A tyrosine on a helix of the ribonuclease P protein component from Bacillota was the landmark of this binding site. Arginine and histidine side chains flanked it, and beside it lay strands bearing valines and loops bearing further basic residues. The binder was a nanobody, and both chains are numbered sequentially, with no antibody numbering scheme. All structures and changes in binding described here came from computation, not measurement.

Target: MKKTYVIKQNHEFRRLYHRGKSVANRYLVLYCLKNRLGHNRLGLTVSAKYGCAVERNRAKRLFREAYRLHEAEFKPGFDFVLVARARMQGASCADVEKALLKAARDLHVVQDVKEGMNG

Starting nanobody: QVQLQESGGGLVQPGGSLRLSCAASGRISSEVIWSWFRQAPGKEREFVATADGFTDMTFYADSVQGRFTVSRDNAKNTVYLQMNSLKPEDTAVYYCAIALRPSSRLRPDYWGQGTQVTVSS

This is the structural model for those sequences.
């Protein structure tokens, strides 16, 4: 199983914003861009206007958990950035999981394992 | 239908400042992406700055980082571009644009007519 590394630097996030594909739904915006690293990287961003530090940290924790539960389902070799929308406040982990997977499917970054599974 | 009108362009000396405004007519959501682009004669239109209404983030081209500031006034349906420490290389027609979705941020849905900024002695 490949480990996903963390994107921490602002210039890498700006690159995904200006060059990557994106999709938004009720709770989040997902950005993606293919890389040449053989593994995925994940960045999490929550605007200061989203809420207080406790609320922003909860949003990041929901993103980390949703991604961790489905990490193997993502295509390898992509950089991802998740940004919380204001409507994500009060959302459950299940809500965020569904929103993340919907966005990932819409960006075609989910592996199609149905034909590759014991078929 | 949304119409965008830029204003505040003009002639300014190097090192000077200008503040551009872009007002939208019609009803628009606060969750839109405002962007500034510019086009110098003989060059392709290039990105300058973004105020993203979905995420509340701002972004700048490297060439203007630290000198330009984008801001929004949702009550007036207006975006601003404060341009400081202007250089001759900033001479261009500046365009305001709106993308209704993050997926269209690179090809905005509505464009203004542009305002000329000239930086010259």
């Amino acid at each position: 199983m490949k480990k996903t590394y963390v994107i921490k630097q602002n210039h890498e996030f700006r690159r995904l914003y200006h060059r990557g594909k994106s999709v938004a739904n009720r709770y989040l915006v997902l950005y993606c861009l293919k890389n040449r690293l053989g593994h995925n990287r994940l960045g999490l961003t929550v605007s200061a206007k989203y809420g207080c530090a406790v609320e922003r940290n909860r949003a990041k924790r929901l993103f980390r958990e949703a991604y961790r539960l489905h990490e193997a389902e993502f295509k390898p070799g992509f950089d991802f950035v998740l940004v919380a929308r204001a409507r994500m406040q009060g959302a459950s982990c299940a809500d965020v999981e569904k929103a993340l997977l919907k966005a990932a499917r819409d960006l075609h970054v989910v592996q199609d394992v149905k034909e590759g599974m014991n078929g | 239908q949304v119409q965008l009108q830029e204003s505040g362009g003009g002639l300014v000396q190097p090192g000077g400042s200008l503040r551009l405004s872009c007002a939208a007519s019609g009803r628009i959501s606060s969750e839109v992406i405002w962007s500034w682009f510019r086009q110098a004669p003989g060059k392709e239109r290039e990105f300058v700055a973004t105020a993203d209404g979905f995420t509340d983030m701002t972004f700048y081209a490297d060439s203007v980082q630290g000198r330009f500031t984008v801001s929004r006034d949702n009550a007036k349906n207006t975006v601003y571009l404060q341009m400081n420490s202007l250089k001759p290389e900033d001479t261009a027609v500046y365009y305001c644009a709106i993308a209704l979705r993050p997926s269209s941020r690179l090809r905005p849905d509505y464009w203004g007519q542009g305002t000329q900024v000239t930086v010259s002695s």

At the start, the target's Tyr17 met the binder's Thr50, Asp52 and Phe59 from CDR2 and Arg105 from CDR3. In CDR1, Glu31 formed salt bridges with the target's Arg85 and Arg87. Every replacement was made in the nanobody, on the best design so far.

## Trial 1: Ser103Phe

Ser103Phe, in CDR3, gave a far poorer predicted binder. The serine had only grazed the target's Ser22, and with phenylalanine no reliable binding arrangement emerged. A light contact did not necessarily mean there was room for a ring.

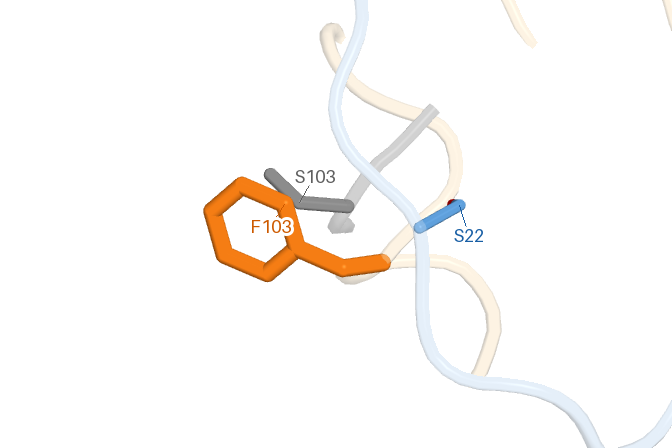
Ser103Phe beside the target's Ser22, with the old side chain gray, the new one orange and target residues blue. Here and below, any dashes link polar atoms that lie close in one sampled model; the text follows the consensus of the predictions, so the two can differ.

## Trial 2: Leu106Trp

With Leu106Trp, also in CDR3, the modelled interaction became much weaker. Leucine had rested against the target's His18, whereas the tryptophan variant could not be placed with confidence. The rigid indole may have been too large for this spot.

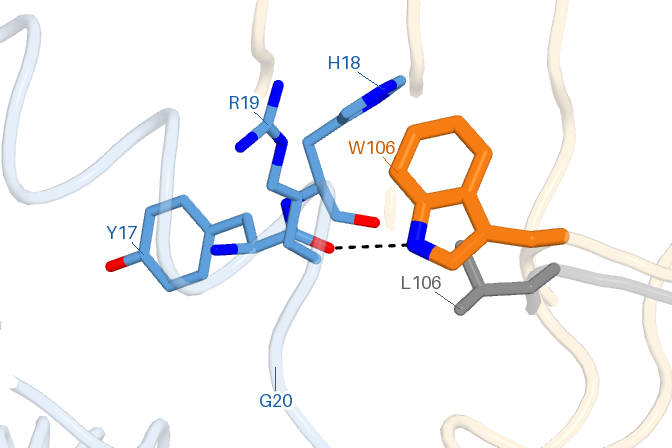
Leu106Trp near the target's Tyr17, His18, Arg19 and Gly20.

## Trial 3: Phe59Asp

Phe59Asp, in CDR2, improved the modelled interface, and this variant became the best design so far. Phenylalanine had lain against the target's Phe13, Arg14 and Tyr17. Aspartate instead formed a salt bridge with Arg14 and a hydrogen bond with His18, suggesting that this basic helix suited a carboxylate better than a ring.

The nanobody also shifted. Its Glu31 gained packing against the target's Arg85 and a hydrogen bond to the Ala86 backbone, and its Phe54 reached Val29, while its Asp52 lost the hydrogen bond to Tyr17. The benefit may therefore have been partly indirect.

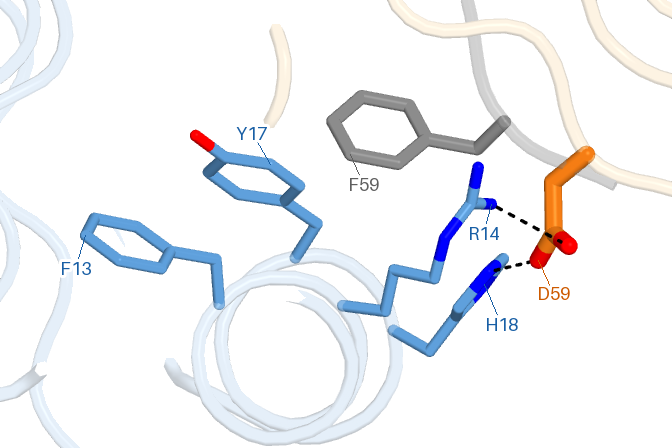
Phe59Asp with the target's Phe13, Arg14, Tyr17 and His18.

## Trial 4: Glu31Lys

Glu31Lys, in CDR1, was predicted to be very harmful. Glutamate had paired with the target's Arg85 and accepted a hydrogen bond from the Ala86 backbone. Lysine could do neither, and its positive charge would be expected to repel the arginine. No dependable complex was found.

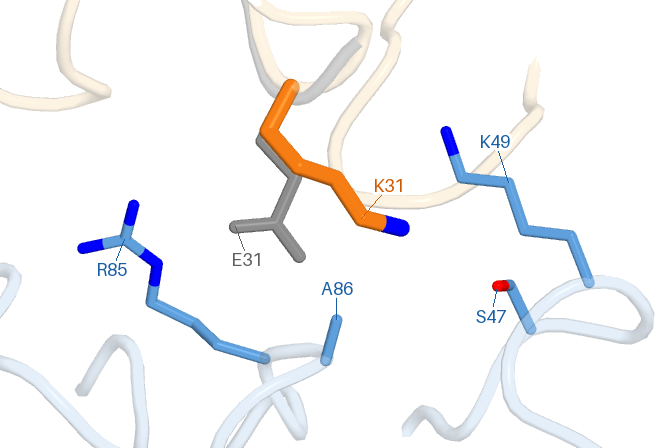
Glu31Lys, laid onto the earlier pose, near the target's Lys49, Arg85 and Ala86.

## Trial 5: Phe54Met

The Phe54Met variant, altered in CDR2, was expected to be a much weaker binder. The ring had packed against the target's Val29 and Arg85, but methionine only brushed Val29, Ser47 and Val83. The binder's Ser103 and Arg105 also lost hydrogen bonds. A flexible chain apparently could not stand in for a broad, flat face.

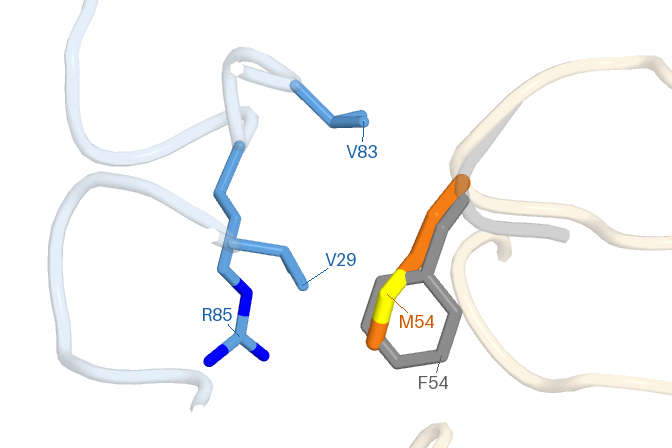
Phe54Met with the target's Val29, Val83 and Arg85.

## Trial 6: Glu31Leu

The modelled interface deteriorated sharply with Glu31Leu. Leucine offered neither the salt bridge to the target's Arg85 nor the hydrogen bond to Ala86, and the nanobody's position became uncertain. Since leucine is neutral, losing the carboxylate seemed damaging even without added repulsion.

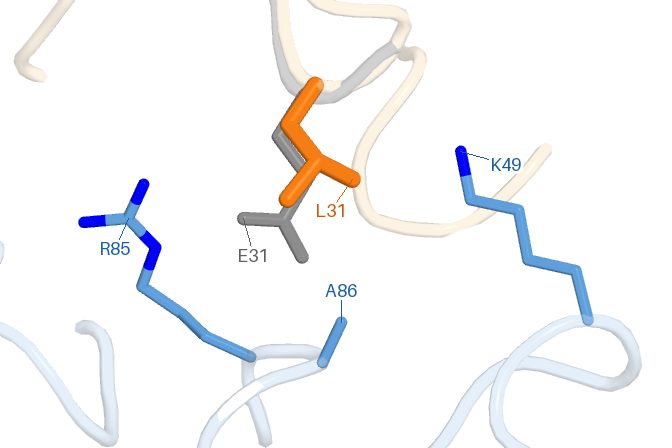
Glu31Leu, laid onto the earlier pose, near the target's Lys49, Arg85 and Ala86.

## Trial 7: Pro102Tyr

Pro102Tyr, in CDR3, was predicted to be harmless but no real help, and was not kept. Proline had packed against the target's Val29 and Tyr31. Tyrosine retained both, spread onto Ser22, Val23 and Ala24, and hydrogen-bonded to Tyr31. However, the nanobody moved, and its Glu31 gave up the Ala86 hydrogen bond while gaining a salt bridge to Arg87. Gains and losses may have cancelled.

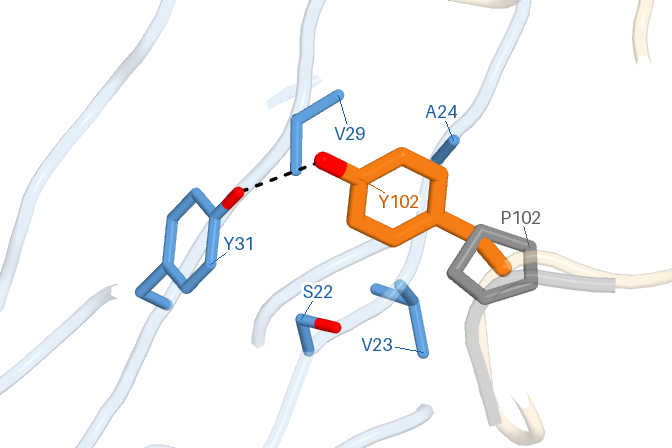
Pro102Tyr, with the old binder laid onto the new pose, by the target's Ser22, Ala24, Val29 and Tyr31.

## Trial 8: Phe54Ile

Phe54Ile made a far poorer predicted binder. The ring's packing on the target's Val29 and Arg85 gave way to glancing contacts with Val29, Ser47 and Val83. As with methionine, hydrophobicity alone seemed insufficient, perhaps because an aromatic face can lie along an arginine side chain.

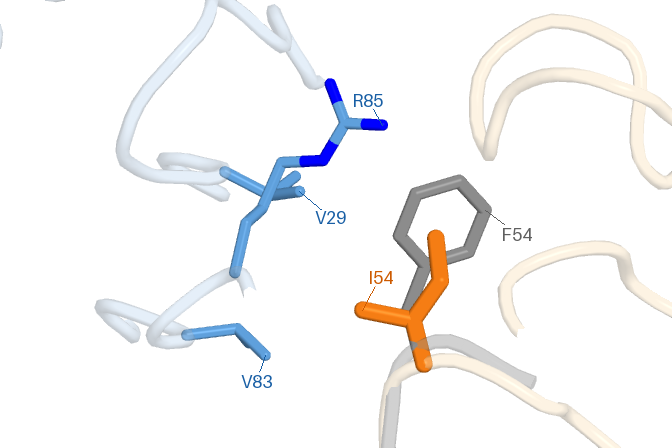
Phe54Ile with the target's Val29, Val83 and Arg85.

## Trial 9: Asp56Met

The modelled interaction got weaker with Asp56Met, in CDR2. Aspartate had hydrogen-bonded to the target's Ser47 and formed a salt bridge with Lys49. Methionine still lay against both but made neither polar bond, which probably contributed to the decline. The binder's Thr55 also lost its packing on Thr45.

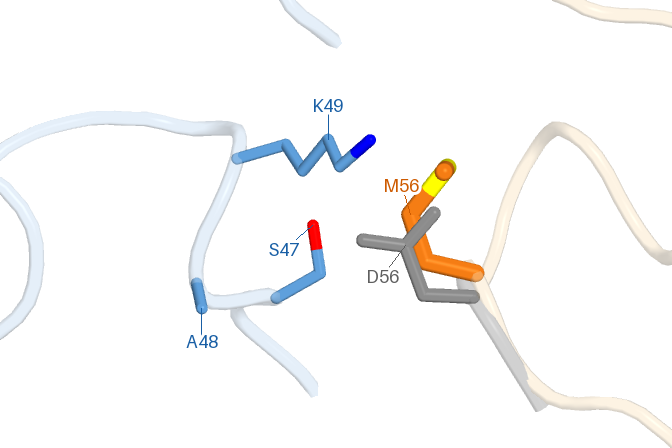
Asp56Met with the target's Ser47, Ala48 and Lys49.

## Trial 10: Pro102Val

Pro102Val was predicted to be strongly harmful. Valine touched the target's Ser22, Val23, Ala24 and Val29, but gave up proline's contact with Tyr31. The nanobody shifted, costing its Glu31 the Ala86 hydrogen bond and its Phe54 the Val29 contact. Unlike tyrosine, valine apparently offered too little in return.

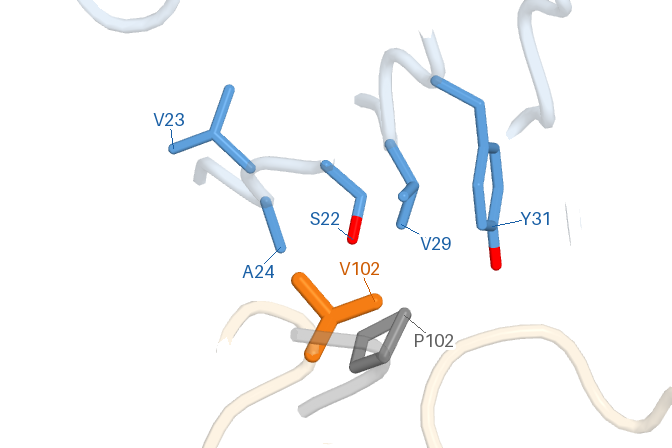
Pro102Val with the target's Ser22, Val23, Ala24, Val29 and Tyr31.

## Trial 11: Glu31Arg

With Glu31Arg, the nanobody was expected to be a far weaker binder. No trustworthy arrangement replaced the one in which glutamate held the target's Arg85 and Ala86. Lysine, leucine and arginine all lack a carboxylate, the simplest explanation for their shared result.

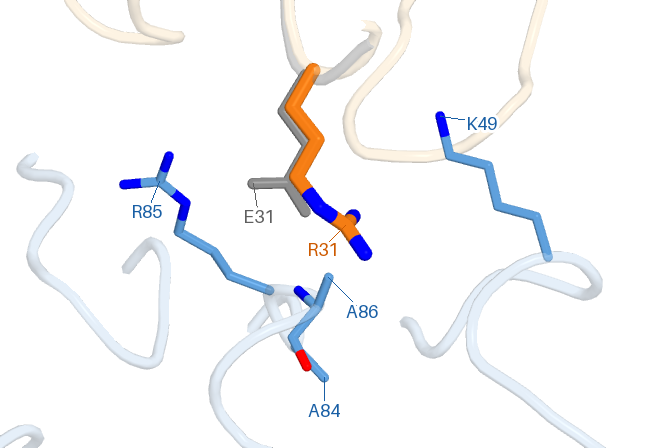
Glu31Arg, laid onto the earlier pose, near the target's Lys49, Ala84, Arg85 and Ala86.

## Trial 12: Gly53His

Gly53His, in CDR2, caused the modelled interface to deteriorate greatly. The glycine backbone had hydrogen-bonded to the target's Lys49, which histidine scarcely reached. The binder's nearby Thr55 lost its packing on Thr45 and Val83, suggesting that the added side chain disturbed the loop's seating.

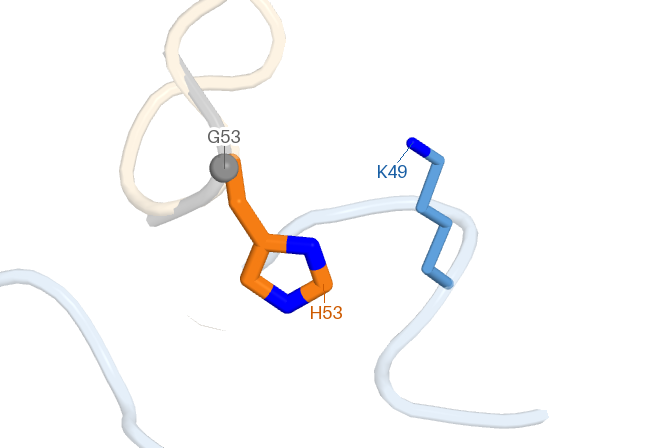
Gly53His beside the target's Lys49.

## Trial 13: Gly53Phe

The Gly53Phe variant was a much poorer predicted binder. Where glycine had offered its backbone to the target's Lys49, phenylalanine left no credible complex. Both rings tried here may have lacked space, or the loop may have needed a backbone conformation that favors glycine.

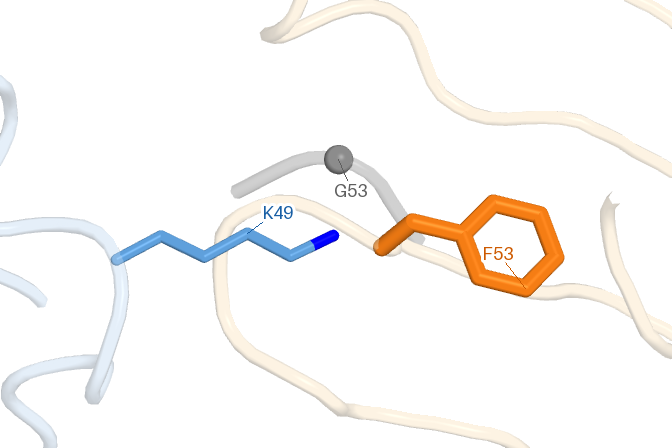
Gly53Phe beside the target's Lys49.

## Trial 14: Leu106Gln

Leu106Gln strengthened the modelled interaction and joined Phe59Asp in the best design so far. After the shift in trial 3, this leucine had no consistent contact with the target. Glutamine just reached His18, and the binder's Met57 gained packing on that histidine. A polar side chain may have suited this edge of the interface, but such small contact changes did not fully explain the gain.

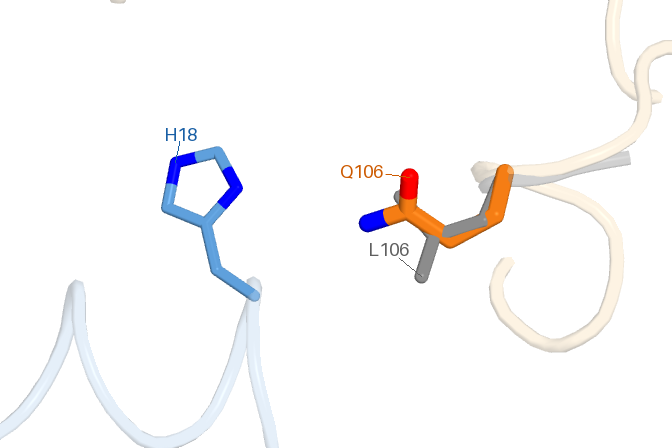
Leu106Gln beside the target's His18.

## Trial 15: Ser103Asn

Ser103Asn was predicted to be highly harmful. The serine's backbone had hydrogen-bonded to the target's Ser22, whereas asparagine merely skimmed Tyr17, Gly20, Ser22 and Tyr31. The binder's Phe54 also came away from Val29 and Arg85. Together with the phenylalanine result, this suggested that position 103 needed to stay small.

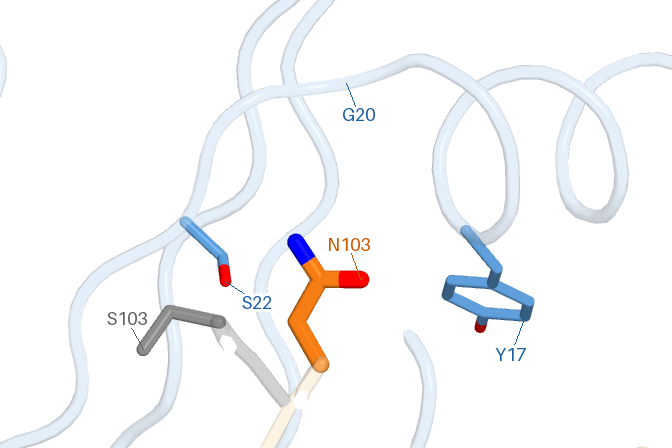
Ser103Asn with the target's Tyr17, Gly20 and Ser22.

## Trial 16: Pro102Val

Pro102Val, now in the presence of Gln106, made the modelled interaction much weaker. Valine kept the target's Val29 but again lost Tyr31, and the binder's adjacent Ser103 lost its hydrogen bond to Ser22. Its Phe54 also left Arg85. Two backgrounds thus gave the same answer, with loss of the Tyr31 contact common to both.

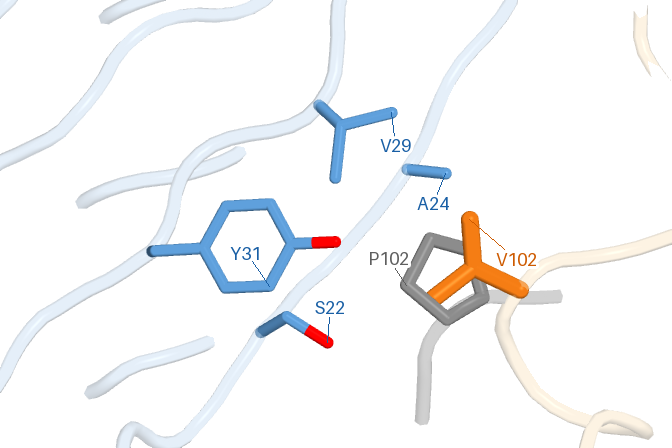
Pro102Val with the target's Ser22, Ala24, Val29 and Tyr31.

## Trial 17: Asp59Phe

Restoring the original residue with Asp59Phe produced a far poorer predicted binder. The ring packed against the target's Arg14 and Tyr17, without the salt bridge to Arg14 or the hydrogen bond to His18. The nanobody moved, its Asp52 regained Tyr17, and its Glu31 and Phe54 lost the contacts acquired in trial 3. This reversal supported the idea that aspartate helped set the whole binding orientation.

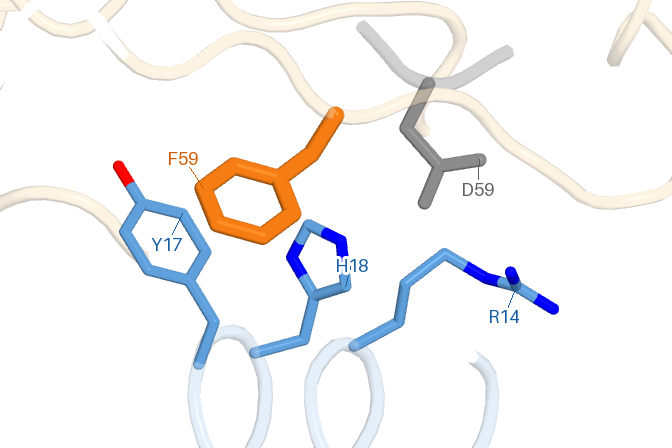
Asp59Phe with the target's Arg14, Tyr17 and His18.

## Trial 18: Pro102Ile

The modelled interface deteriorated severely with Pro102Ile. Isoleucine lay against the target's Ser22 and Val29 but missed Tyr31. The nanobody shifted, and a new salt bridge from its Asp62 to Arg14 apparently did not offset losses at its Glu31 and Phe54. Of the residues tried here, only proline and tyrosine reached Tyr31, which may explain their advantage over the β-branched ones.

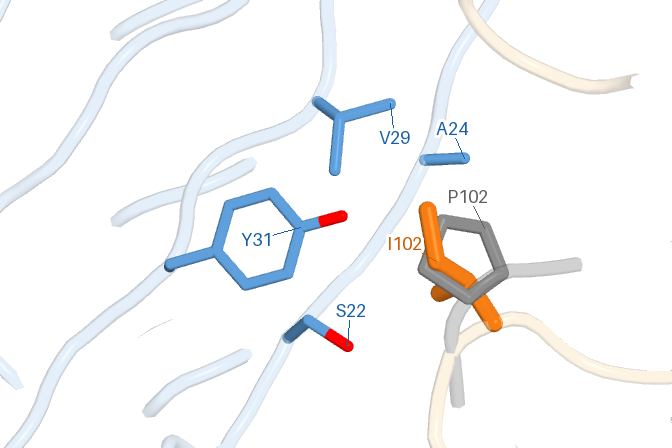
Pro102Ile with the target's Ser22, Ala24, Val29 and Tyr31.

## Trial 19: Thr55Ile

The Thr55Ile variant, altered in CDR2, was expected to be a weaker binder. Both side chains packed against the target's Tyr17, Thr45 and Val83, so the local contacts did not explain the difference. The binder's Thr58 lost a backbone hydrogen bond to Arg14, hinting at a small displacement of the loop.

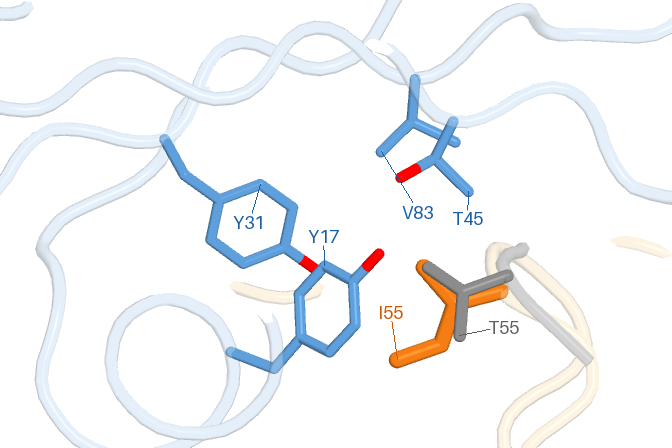
Thr55Ile with the target's Tyr17, Tyr31, Thr45 and Val83.

## What the target wanted

The best design overall carried Phe59Asp and Leu106Gln. It was a far better predicted binder than the starting nanobody, and its interface was modelled with confidence.

Final nanobody: QVQLQESGGGLVQPGGSLRLSCAASGRISSEVIWSWFRQAPGKEREFVATADGFTDMTDYADSVQGRFTVSRDNAKNTVYLQMNSLKPEDTAVYYCAIALRPSSRQRPDYWGQGTQVTVSS

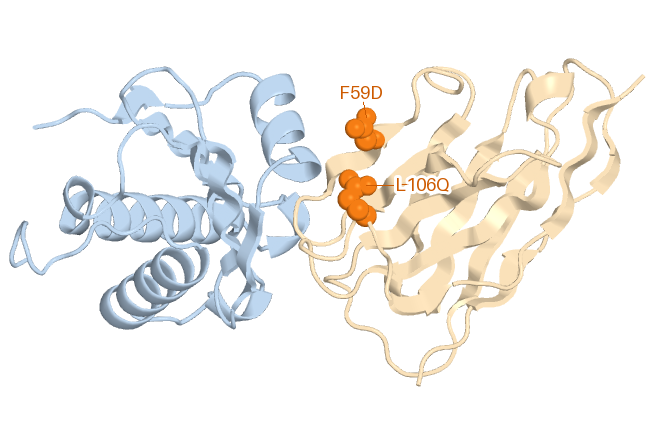
The final complex, with the target pale blue, the binder pale orange and the side chains that differ from the start as orange spheres.

The predictions favored acidic binder residues facing the target's basic patches: Glu31 at Arg85 and the Ala86 backbone, Asp59 at Arg14 and His18, and Asp56 at Ser47 and Lys49, although the Lys49 salt bridge was absent from the final model. Between these patches they favored an aromatic Phe54 against Val29 and Arg85, Thr55 against Tyr17, Thr45 and Val83, and proline or tyrosine at position 102 to reach Val29 and Tyr31. Small residues suited positions 53 and 103, and polar glutamine suited position 106. The binder's Met57, Thr58 and Arg105 also held the helix bearing Tyr17, but were never varied.

The predictions argued against removing those carboxylates, putting a positive charge at position 31, or exchanging the Phe54 ring for an aliphatic chain. They also disfavored valine or isoleucine at 102, isoleucine at 55, and added bulk at 53 or 103. Tryptophan at 106 fared poorly in the starting design, the only one in which it was tried.